# Reworking a minibinder against a RimI-like acetylase, swap by swap

The starting design was a 94-residue minibinder that rested mainly by its fourth helix on a ribosomal protein S18 acetylase RimI-like enzyme from Lewinellaceae.

Target sequence: MNVQIRQGTAADLPAVHKLVGELAAYVHATPQFTATQENYRADFADGFFHIIVAEDMATRQVIGMCLYNFVYSTWKGRMIYLEDFVLQPAYRRQGIGQRLWDVLKERGRERGCKLLKWQIVDSNTEAMKFYAAQDAVIEDNWYNGKLTL

Starting binder: GEEEAEELLALFLAIYEYFAGDDDDDDDEEYDREVAEAARAMASDPEGREEMREFLAAFEENAGDEDRAFALYAPFYWKVLIFGARYEEEQRRR

Predicted starting complex, target first:
Amino acid sequence: MNVQIRQGTAADLPAVHKLVGELAAYVHATPQFTATQENYRADFADGFFHIIVAEDMATRQVIGMCLYNFVYSTWKGRMIYLEDFVLQPAYRRQGIGQRLWDVLKERGRERGCKLLKWQIVDSNTEAMKFYAAQDAVIEDNWYNGKLTL
Amino acid sequence: GEEEAEELLALFLAIYEYFAGDDDDDDDEEYDREVAEAARAMASDPEGREEMREFLAAFEENAGDEDRAFALYAPFYWKVLIFGARYEEEQRRR
């Protein structure tokens, strides 16, 4: 299996949007997935987020990705925030997830980030195993606040 | 029918094992059980059974080209898992 990890471009956004939609369906969150492909194109062009993609070179299909942005902690300084990390199940357990993760860390280091931060839905036991292997600190004592604007 | 559903399930699981069976890290019986339950739900649903039948036919036509066969399998495997998740949610709400 020949998979390339690379920085994503605007041309990858339809595939990224599709992967996010599939994840939303799997976790029963489809009604909450309201951002459109046009939202993605405009907001990517404005620099609101970045993507790293995994491409199967035999088919030229994007089969996994990390969607991330840069944020700031008043305590820690620059942070890289992982919004979504998706890998099609058939491609798992072949080191592709680790390769995506390593590139994500490098993007943070390149920008002087002191922390990589993300959220995990508590029922995702597969992801929890992956993150435990990364020597990550997983906290469960913070409330997640949201307000529609 | 039920007999066709069991046949489609057995064929899908054989393909699943073919692409996943070399990894000893797959001793996680819980993950294999999730896949089997999702595939059974799909094979037992008339629309899901039709999709599974179409996948298996396309897969067989391409079995001589492993890259192409996997390219058909990978997105379908994801559909199976999504189907299983939706089916469990629908049963819970009834």

Near the beginning of that helix, binder Phe70, Tyr73, Ala74 and Tyr77 covered a target patch formed by Pro89, Ala90 and Tyr91. In the middle, binder Trp78 hydrogen-bonded to target Glu22 and lay against target Tyr26 and Pro89. Farther along, binder Leu81, Ile82 and Ala85 gathered around target Tyr26, which also made a hydrogen bond with Glu34 of the binder's second helix.

Each round made one or two swaps in the template, meaning the best design so far. Every structure and outcome here reflects a computational prediction of the interface, not a laboratory measurement.

## Round 1

Swapping tryptophan 78 to tyrosine and glutamate 89 to tryptophan was predicted to destabilize the complex severely. Binder Trp78 had bridged target Glu22, Tyr26 and Pro89, while binder Glu89 had touched target His28. The variant could not be placed reliably. A smaller ring may have failed to span the tryptophan's site, but either swap could have been responsible.

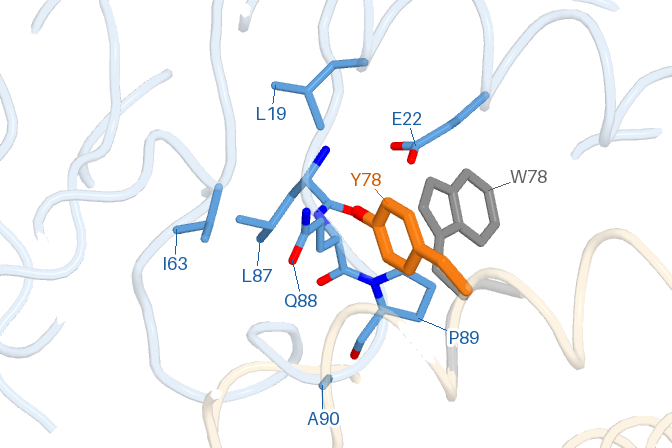
Tryptophan 78 to tyrosine, overlaid on the template's pose, with the old side chain gray, the new one orange and target residues, including Glu22 and Pro89, blue. The close-ups each come from a single predicted structure, whose polar contacts are dashed; some don't hold up in repeat predictions, and the text doesn't count them.

## Round 2

With tryptophan 78 to leucine and alanine 85 to glycine, the design came out far behind in the prediction. Both original residues had touched target Tyr26, and no dependable binding arrangement remained. Leucine cannot supply tryptophan's hydrogen bond to target Glu22, and glycine tends to loosen helices, so both swaps were plausible liabilities.

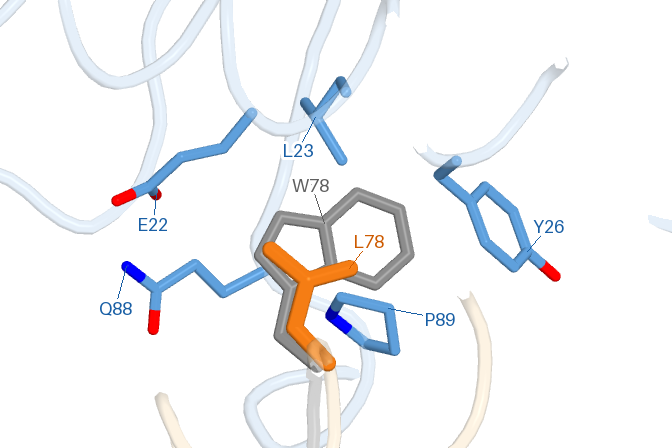
Tryptophan 78 to leucine, beside target Glu22, Tyr26 and Pro89.

## Round 3

Changing tyrosine 77 to leucine and isoleucine 82 to arginine was expected to reduce affinity greatly. Binder Tyr77 had covered target Pro89 and Ala90, and binder Ile82 had sat against target Glu22, Ala25 and Tyr26. Arginine might seem a natural partner for that glutamate, but the variant's placement was too uncertain to show any pairing. A long, charged side chain may have suited the site poorly.

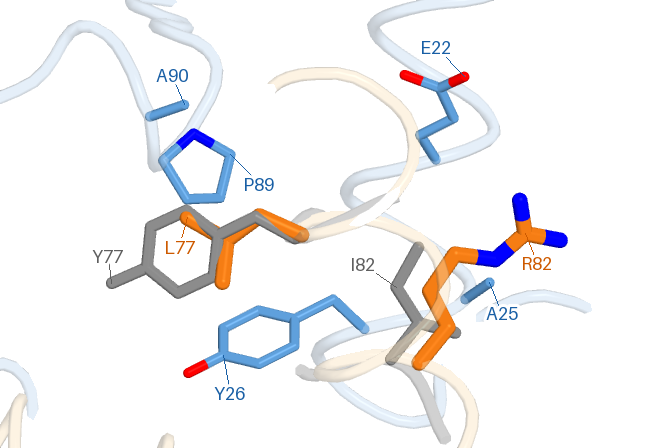
Isoleucine 82 to arginine and tyrosine 77 to leucine, with target Glu22, Tyr26, Pro89 and Ala90.

## Round 4

After swaps of aspartate 25 to tryptophan and aspartate 26 to tyrosine, predicted affinity decreased sharply. Binder Asp25, in a loop, had only grazed target Arg93, and binder Asp26, in the second helix, had no regular partner. Those contacts did not explain why the variant lacked a clear pose. Two aromatic rings may have disturbed the shape or charge of this acidic stretch.

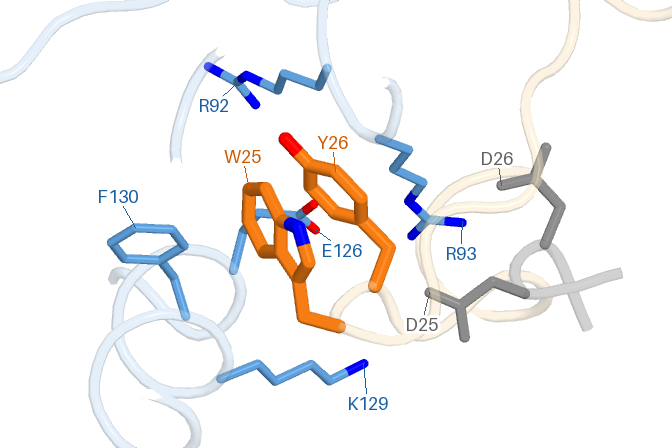
Aspartate 25 to tryptophan and aspartate 26 to tyrosine, overlaid on the template's pose near target Arg92, Arg93 and Lys129.

## Round 5

A variant combining alanine 74 to valine with tryptophan 78 to tyrosine was predicted to bind much worse. The methyl group of binder Ala74 had rested on target Tyr91, one helical turn from binder Trp78. With no trustworthy pose to inspect, crowding at one position could not be separated from lost coverage at the other.

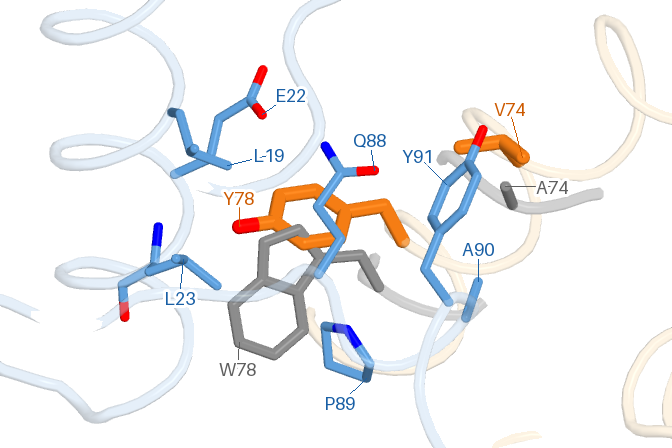
Alanine 74 to valine and tryptophan 78 to tyrosine, with target Glu22, Pro89 and Tyr91.

## Round 6

Swapping aspartate 25 to glutamate and alanine 74 to phenylalanine left the design far behind in the prediction. Its position on the target became uncertain. The loop swap preserved the negative charge near target Arg93, so the likelier cause was the large ring introduced where only a methyl group had faced target Tyr91.

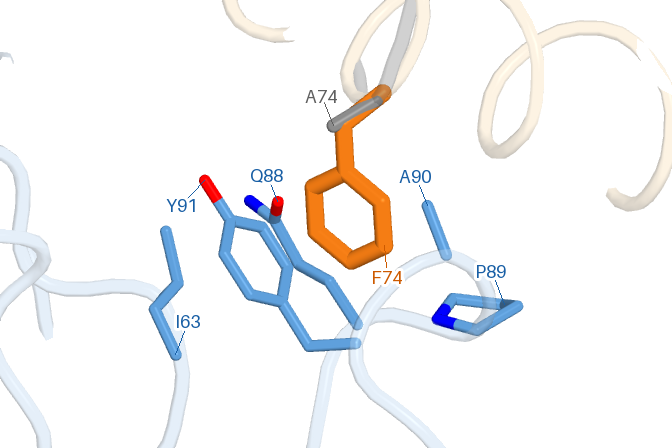
Alanine 74 to phenylalanine, overlaid on the template's pose beside target Gln88, Ala90 and Tyr91.

## Round 7

Together, alanine 74 to glutamine and proline 75 to serine were predicted to destabilize the complex greatly. Binder Pro75 had made no consistent target contact, whereas binder Ala74 had met target Tyr91. No convincing pose emerged. Branched, aromatic and polar replacements for this alanine had now all appeared in poor variants, suggesting a size limit, although each came with a second swap.

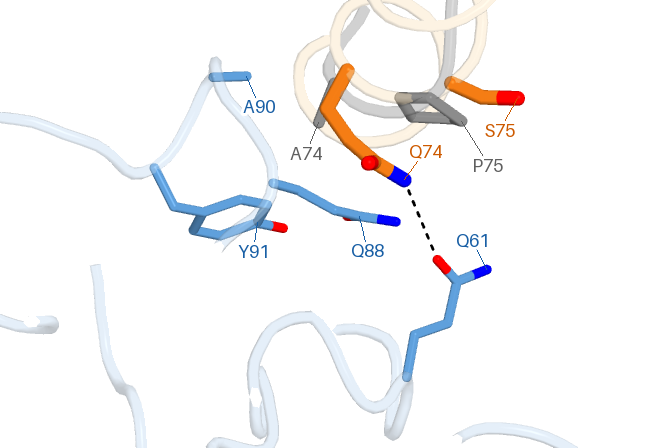
Alanine 74 to glutamine and proline 75 to serine, near target Gln61, Gln88 and Tyr91.

## Round 8

The single swap of isoleucine 82 to valine was expected to reduce affinity. Valine keeps the branched, hydrophobic character but is one carbon smaller, so it may have reached less well toward target Glu22, Ala25 and Tyr26. The modelled placement was too unsure to confirm this.

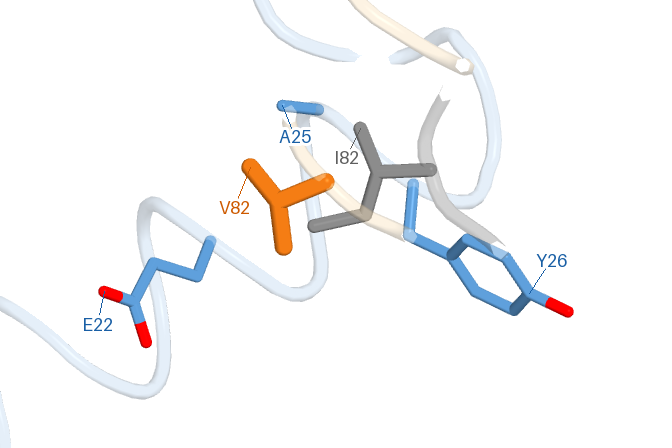
Isoleucine 82 to valine, facing target Glu22, Ala25 and Tyr26.

## Round 9

With phenylalanine 70 to tyrosine and leucine 81 to glutamine, predicted affinity decreased steeply. Binder Phe70 had nestled among target Met1, Ala90 and Tyr91, and binder Leu81 against target Tyr26 and Pro89. The variant found no well-defined pose. Both swaps put polar groups into largely nonpolar contacts, where shedding water probably cost more than it returned.

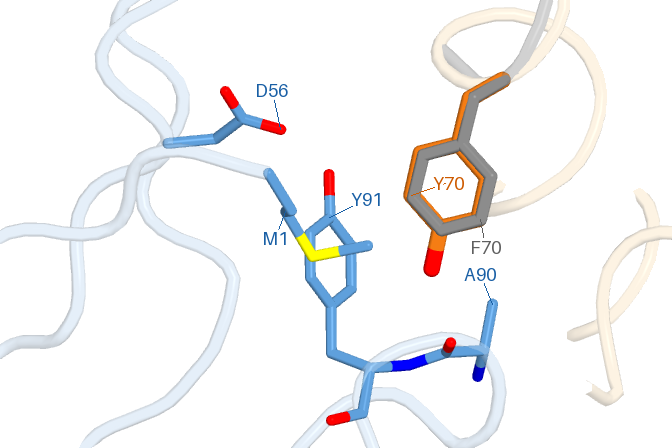
Phenylalanine 70 to tyrosine, overlaid on the template's pose among target Met1, Asp56, Ala90 and Tyr91.

## Round 10

Changing proline 75 to aspartate was predicted to stabilize the complex. The new binder Asp75 only brushed target Gln88, and binder Ile82 lost contact with target Ala25 and Tyr26, so the contacts hardly explained the gain. Proline lacks the backbone hydrogen used in helical hydrogen bonds, and replacing it may have relaxed the fourth helix. This variant became the template.

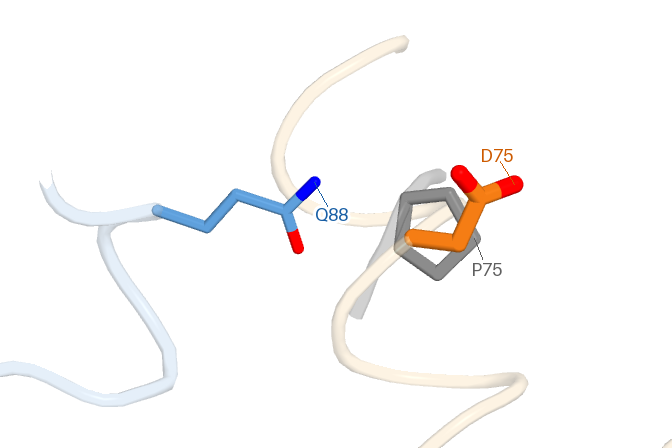
Proline 75 to aspartate, next to target Gln88.

## Round 11

Swapping aspartate 67 to glutamate and tyrosine 77 to leucine left predicted affinity about the same. Binder Glu67 touched target Ala58 as the aspartate had, while binder Leu77 kept contact with target Ala90 but not Pro89. The tyrosine ring therefore looked dispensable, which cast suspicion on the arginine in round 3, although the template had since changed. Neither swap was kept.

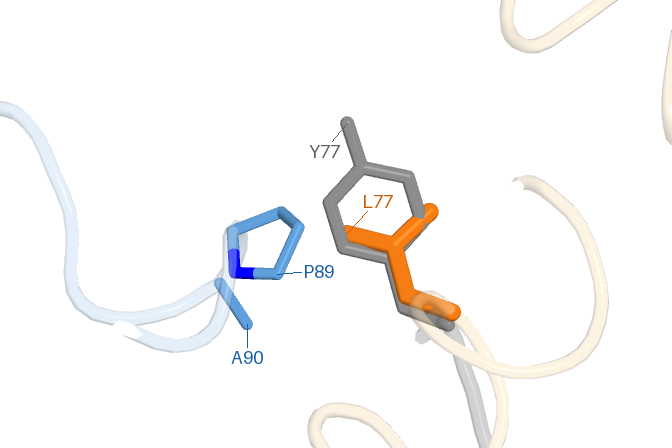
Tyrosine 77 to leucine, beside target Pro89 and Ala90.

## Round 12

The variant carrying aspartate 25 to tyrosine and leucine 81 to methionine was predicted to bind worse. Binder Tyr25 gave up the faint contact with target Arg93, and binder Met81 retained target Tyr26 but lost Pro89. Leucine's branched end may have bridged those two rings better, though the lost loop charge could also have mattered.

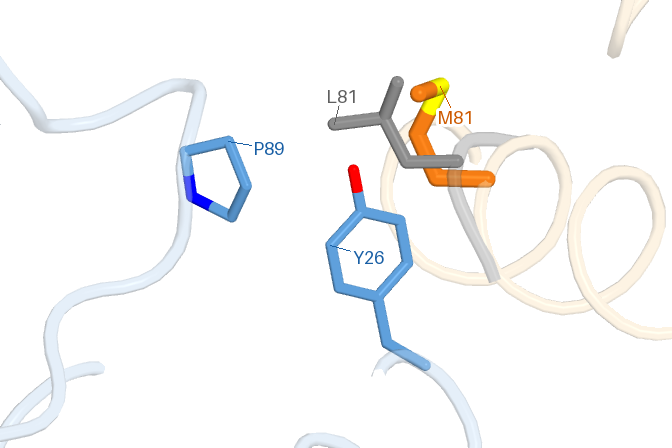
Leucine 81 to methionine, with target Tyr26 and Pro89.

## Round 13

On its own, alanine 71 to valine came out behind in the prediction. Binder Val71 kept the contact with target Thr59 and added Gln61. Binder Asp75 gained a hydrogen bond to target Gln88, and binder Ile82 recovered target Ala25 and Tyr26. These additions did not explain the setback, a reminder that more contacts need not mean a better design.

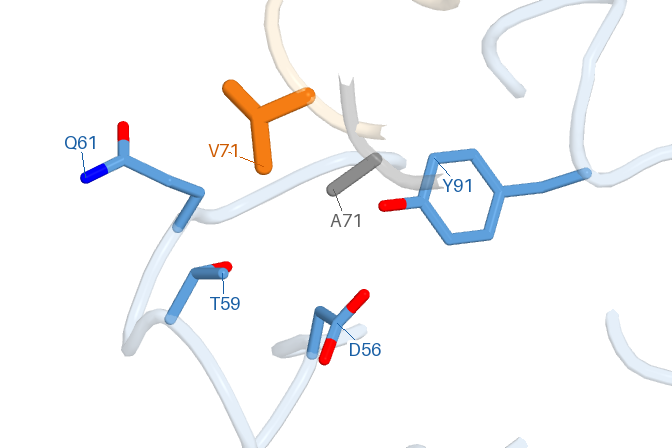
Alanine 71 to valine, near target Asp56, Thr59 and Gln61.

## Round 14

Changing tyrosine 77 to valine and arginine 86 to glutamine was expected to enhance affinity. Binder Val77 gave up the tyrosine's contacts with target Pro89 and Ala90, while binder Tyr31 now settled against that proline. Binder Gln86 formed a hydrogen bond to the backbone of target Ala25, whereas the arginine had no lasting partner. That bond may have secured the far end of the helix, but neither swap was tested alone. Both entered the template.

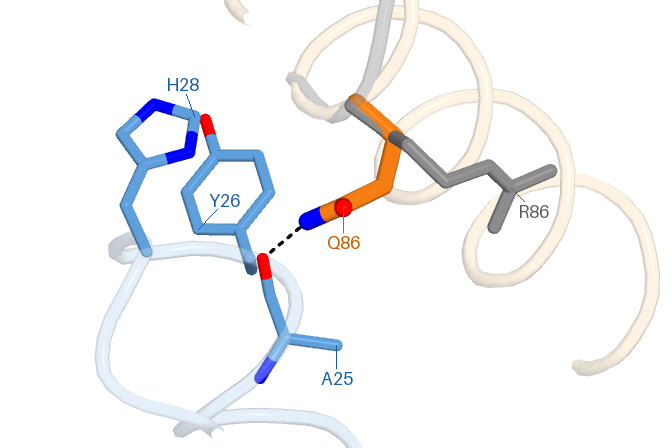
Arginine 86 to glutamine, beside target Ala25, Tyr26 and His28.

## Round 15

With alanine 71 to valine and valine 77 to glutamine, predicted affinity increased. Binder Val71 extended the alanine's contact with target Thr59 to Asp56 and Gln61. Unlike the valine it replaced, binder Gln77 reached target Ala90, lying against it and hydrogen-bonding to its backbone. Elsewhere, binder Arg68 met target Thr59, and binder Asp75 gained a salt bridge to target Lys18 and a hydrogen bond to target Gln88.

The same swap at position 71 had been unfavorable in round 13, so either Gln77 outweighed its cost or the altered surroundings suited it better. Both swaps were carried forward.

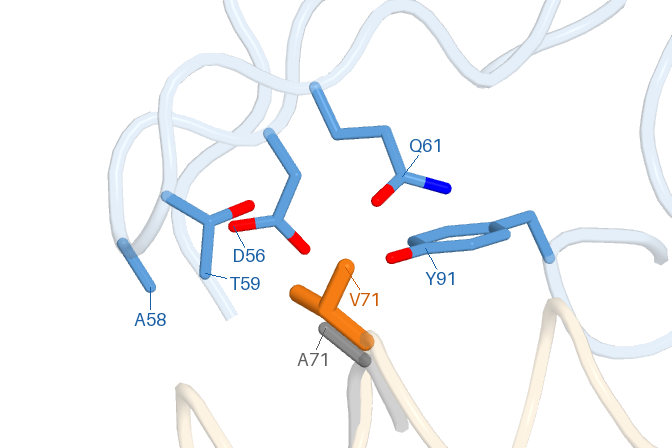
Alanine 71 to valine, among target Asp56, Ala58, Thr59 and Gln61.

## Round 16

Swapping valine 71 to phenylalanine and isoleucine 82 to tryptophan was predicted to destabilize the complex severely. Binder Val71 had fitted against target Asp56, Thr59 and Gln61, and binder Ile82 against target Glu22. The variant had no reliable placement, perhaps because one or both large rings held the helix away from the surface.

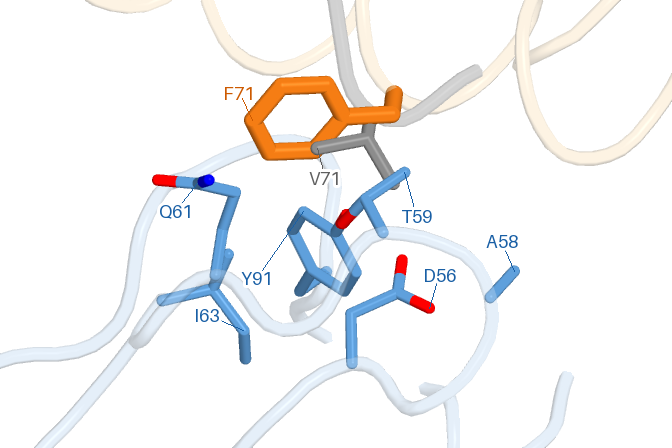
Valine 71 to phenylalanine, with target Asp56, Thr59, Gln61 and Tyr91.

## Round 17

With alanine 74 to valine as its only swap, the design was predicted to bind far worse. Binder Ala74 had still rested on target Tyr91, and enlarging it was enough to leave the pose unresolved. This isolated what rounds 5 to 7 had suggested: the helix probably lay too close to the target here to admit much more than a methyl group.

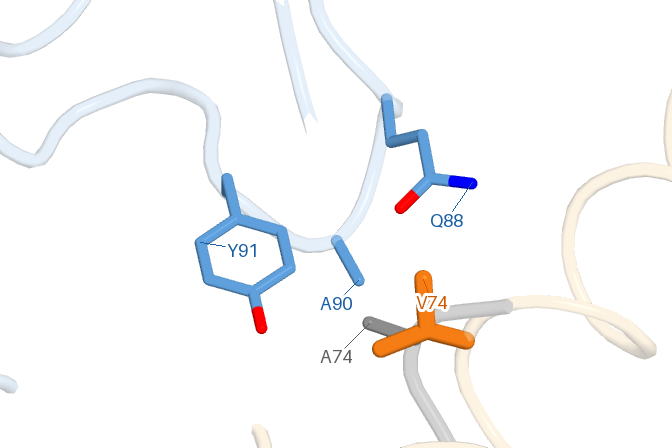
Alanine 74 to valine, facing target Gln88, Ala90 and Tyr91.

## The resulting design

The best design was the template from round 15, which was predicted to bind far better than the start and had a confidently modelled interface. Its net changes were alanine 71 to valine, proline 75 to aspartate, tyrosine 77 to glutamine and arginine 86 to glutamine.

Final binder: GEEEAEELLALFLAIYEYFAGDDDDDDDEEYDREVAEAARAMASDPEGREEMREFLAAFEENAGDEDRAFVLYADFQWKVLIFGAQYEEEQRRR

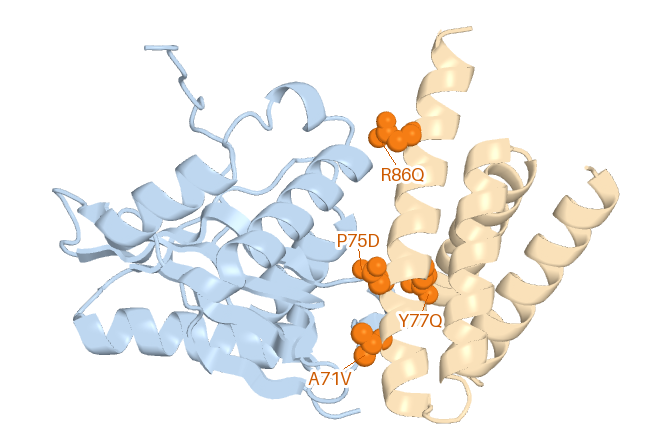
The whole final complex, with the target pale blue, the binder pale orange and the side chains that differ from the start as orange spheres.

## What this target wants from a binder

The predictions favored a helix with a closely fitted hydrophobic face over target Tyr26, Pro89, Ala90 and Tyr91. On the binder, that meant aromatic Phe70, small Ala74 and Ala85, branched Leu81 and Ile82, and Trp78 with its hydrogen bond to target Glu22. Single swaps supported keeping Ala74 and Ile82, while the evidence for the others came from pairs.

Around that core, the favored design used polar side chains: binder Asp75 in place of proline, facing target Lys18 and Gln88 despite the nearby negative charge of target Glu22, and binder Gln77 and Gln86 bonding to the target backbone. Binder Val71 was favored only in combination. Unchanged acidic residues also took part in the final model, with binder Asp23 and Asp28 pairing with target Arg93, binder Asp27 with target Lys129, and binder Glu34 with target Tyr26.

The predictions argued most directly against enlarging binder Ala74 or trimming binder Ile82. They also disfavored variants that replaced the binder's Trp78, added polar groups at its positions 70 and 81, placed bulky rings at 71 and 82, or put aromatics into its acidic stretch.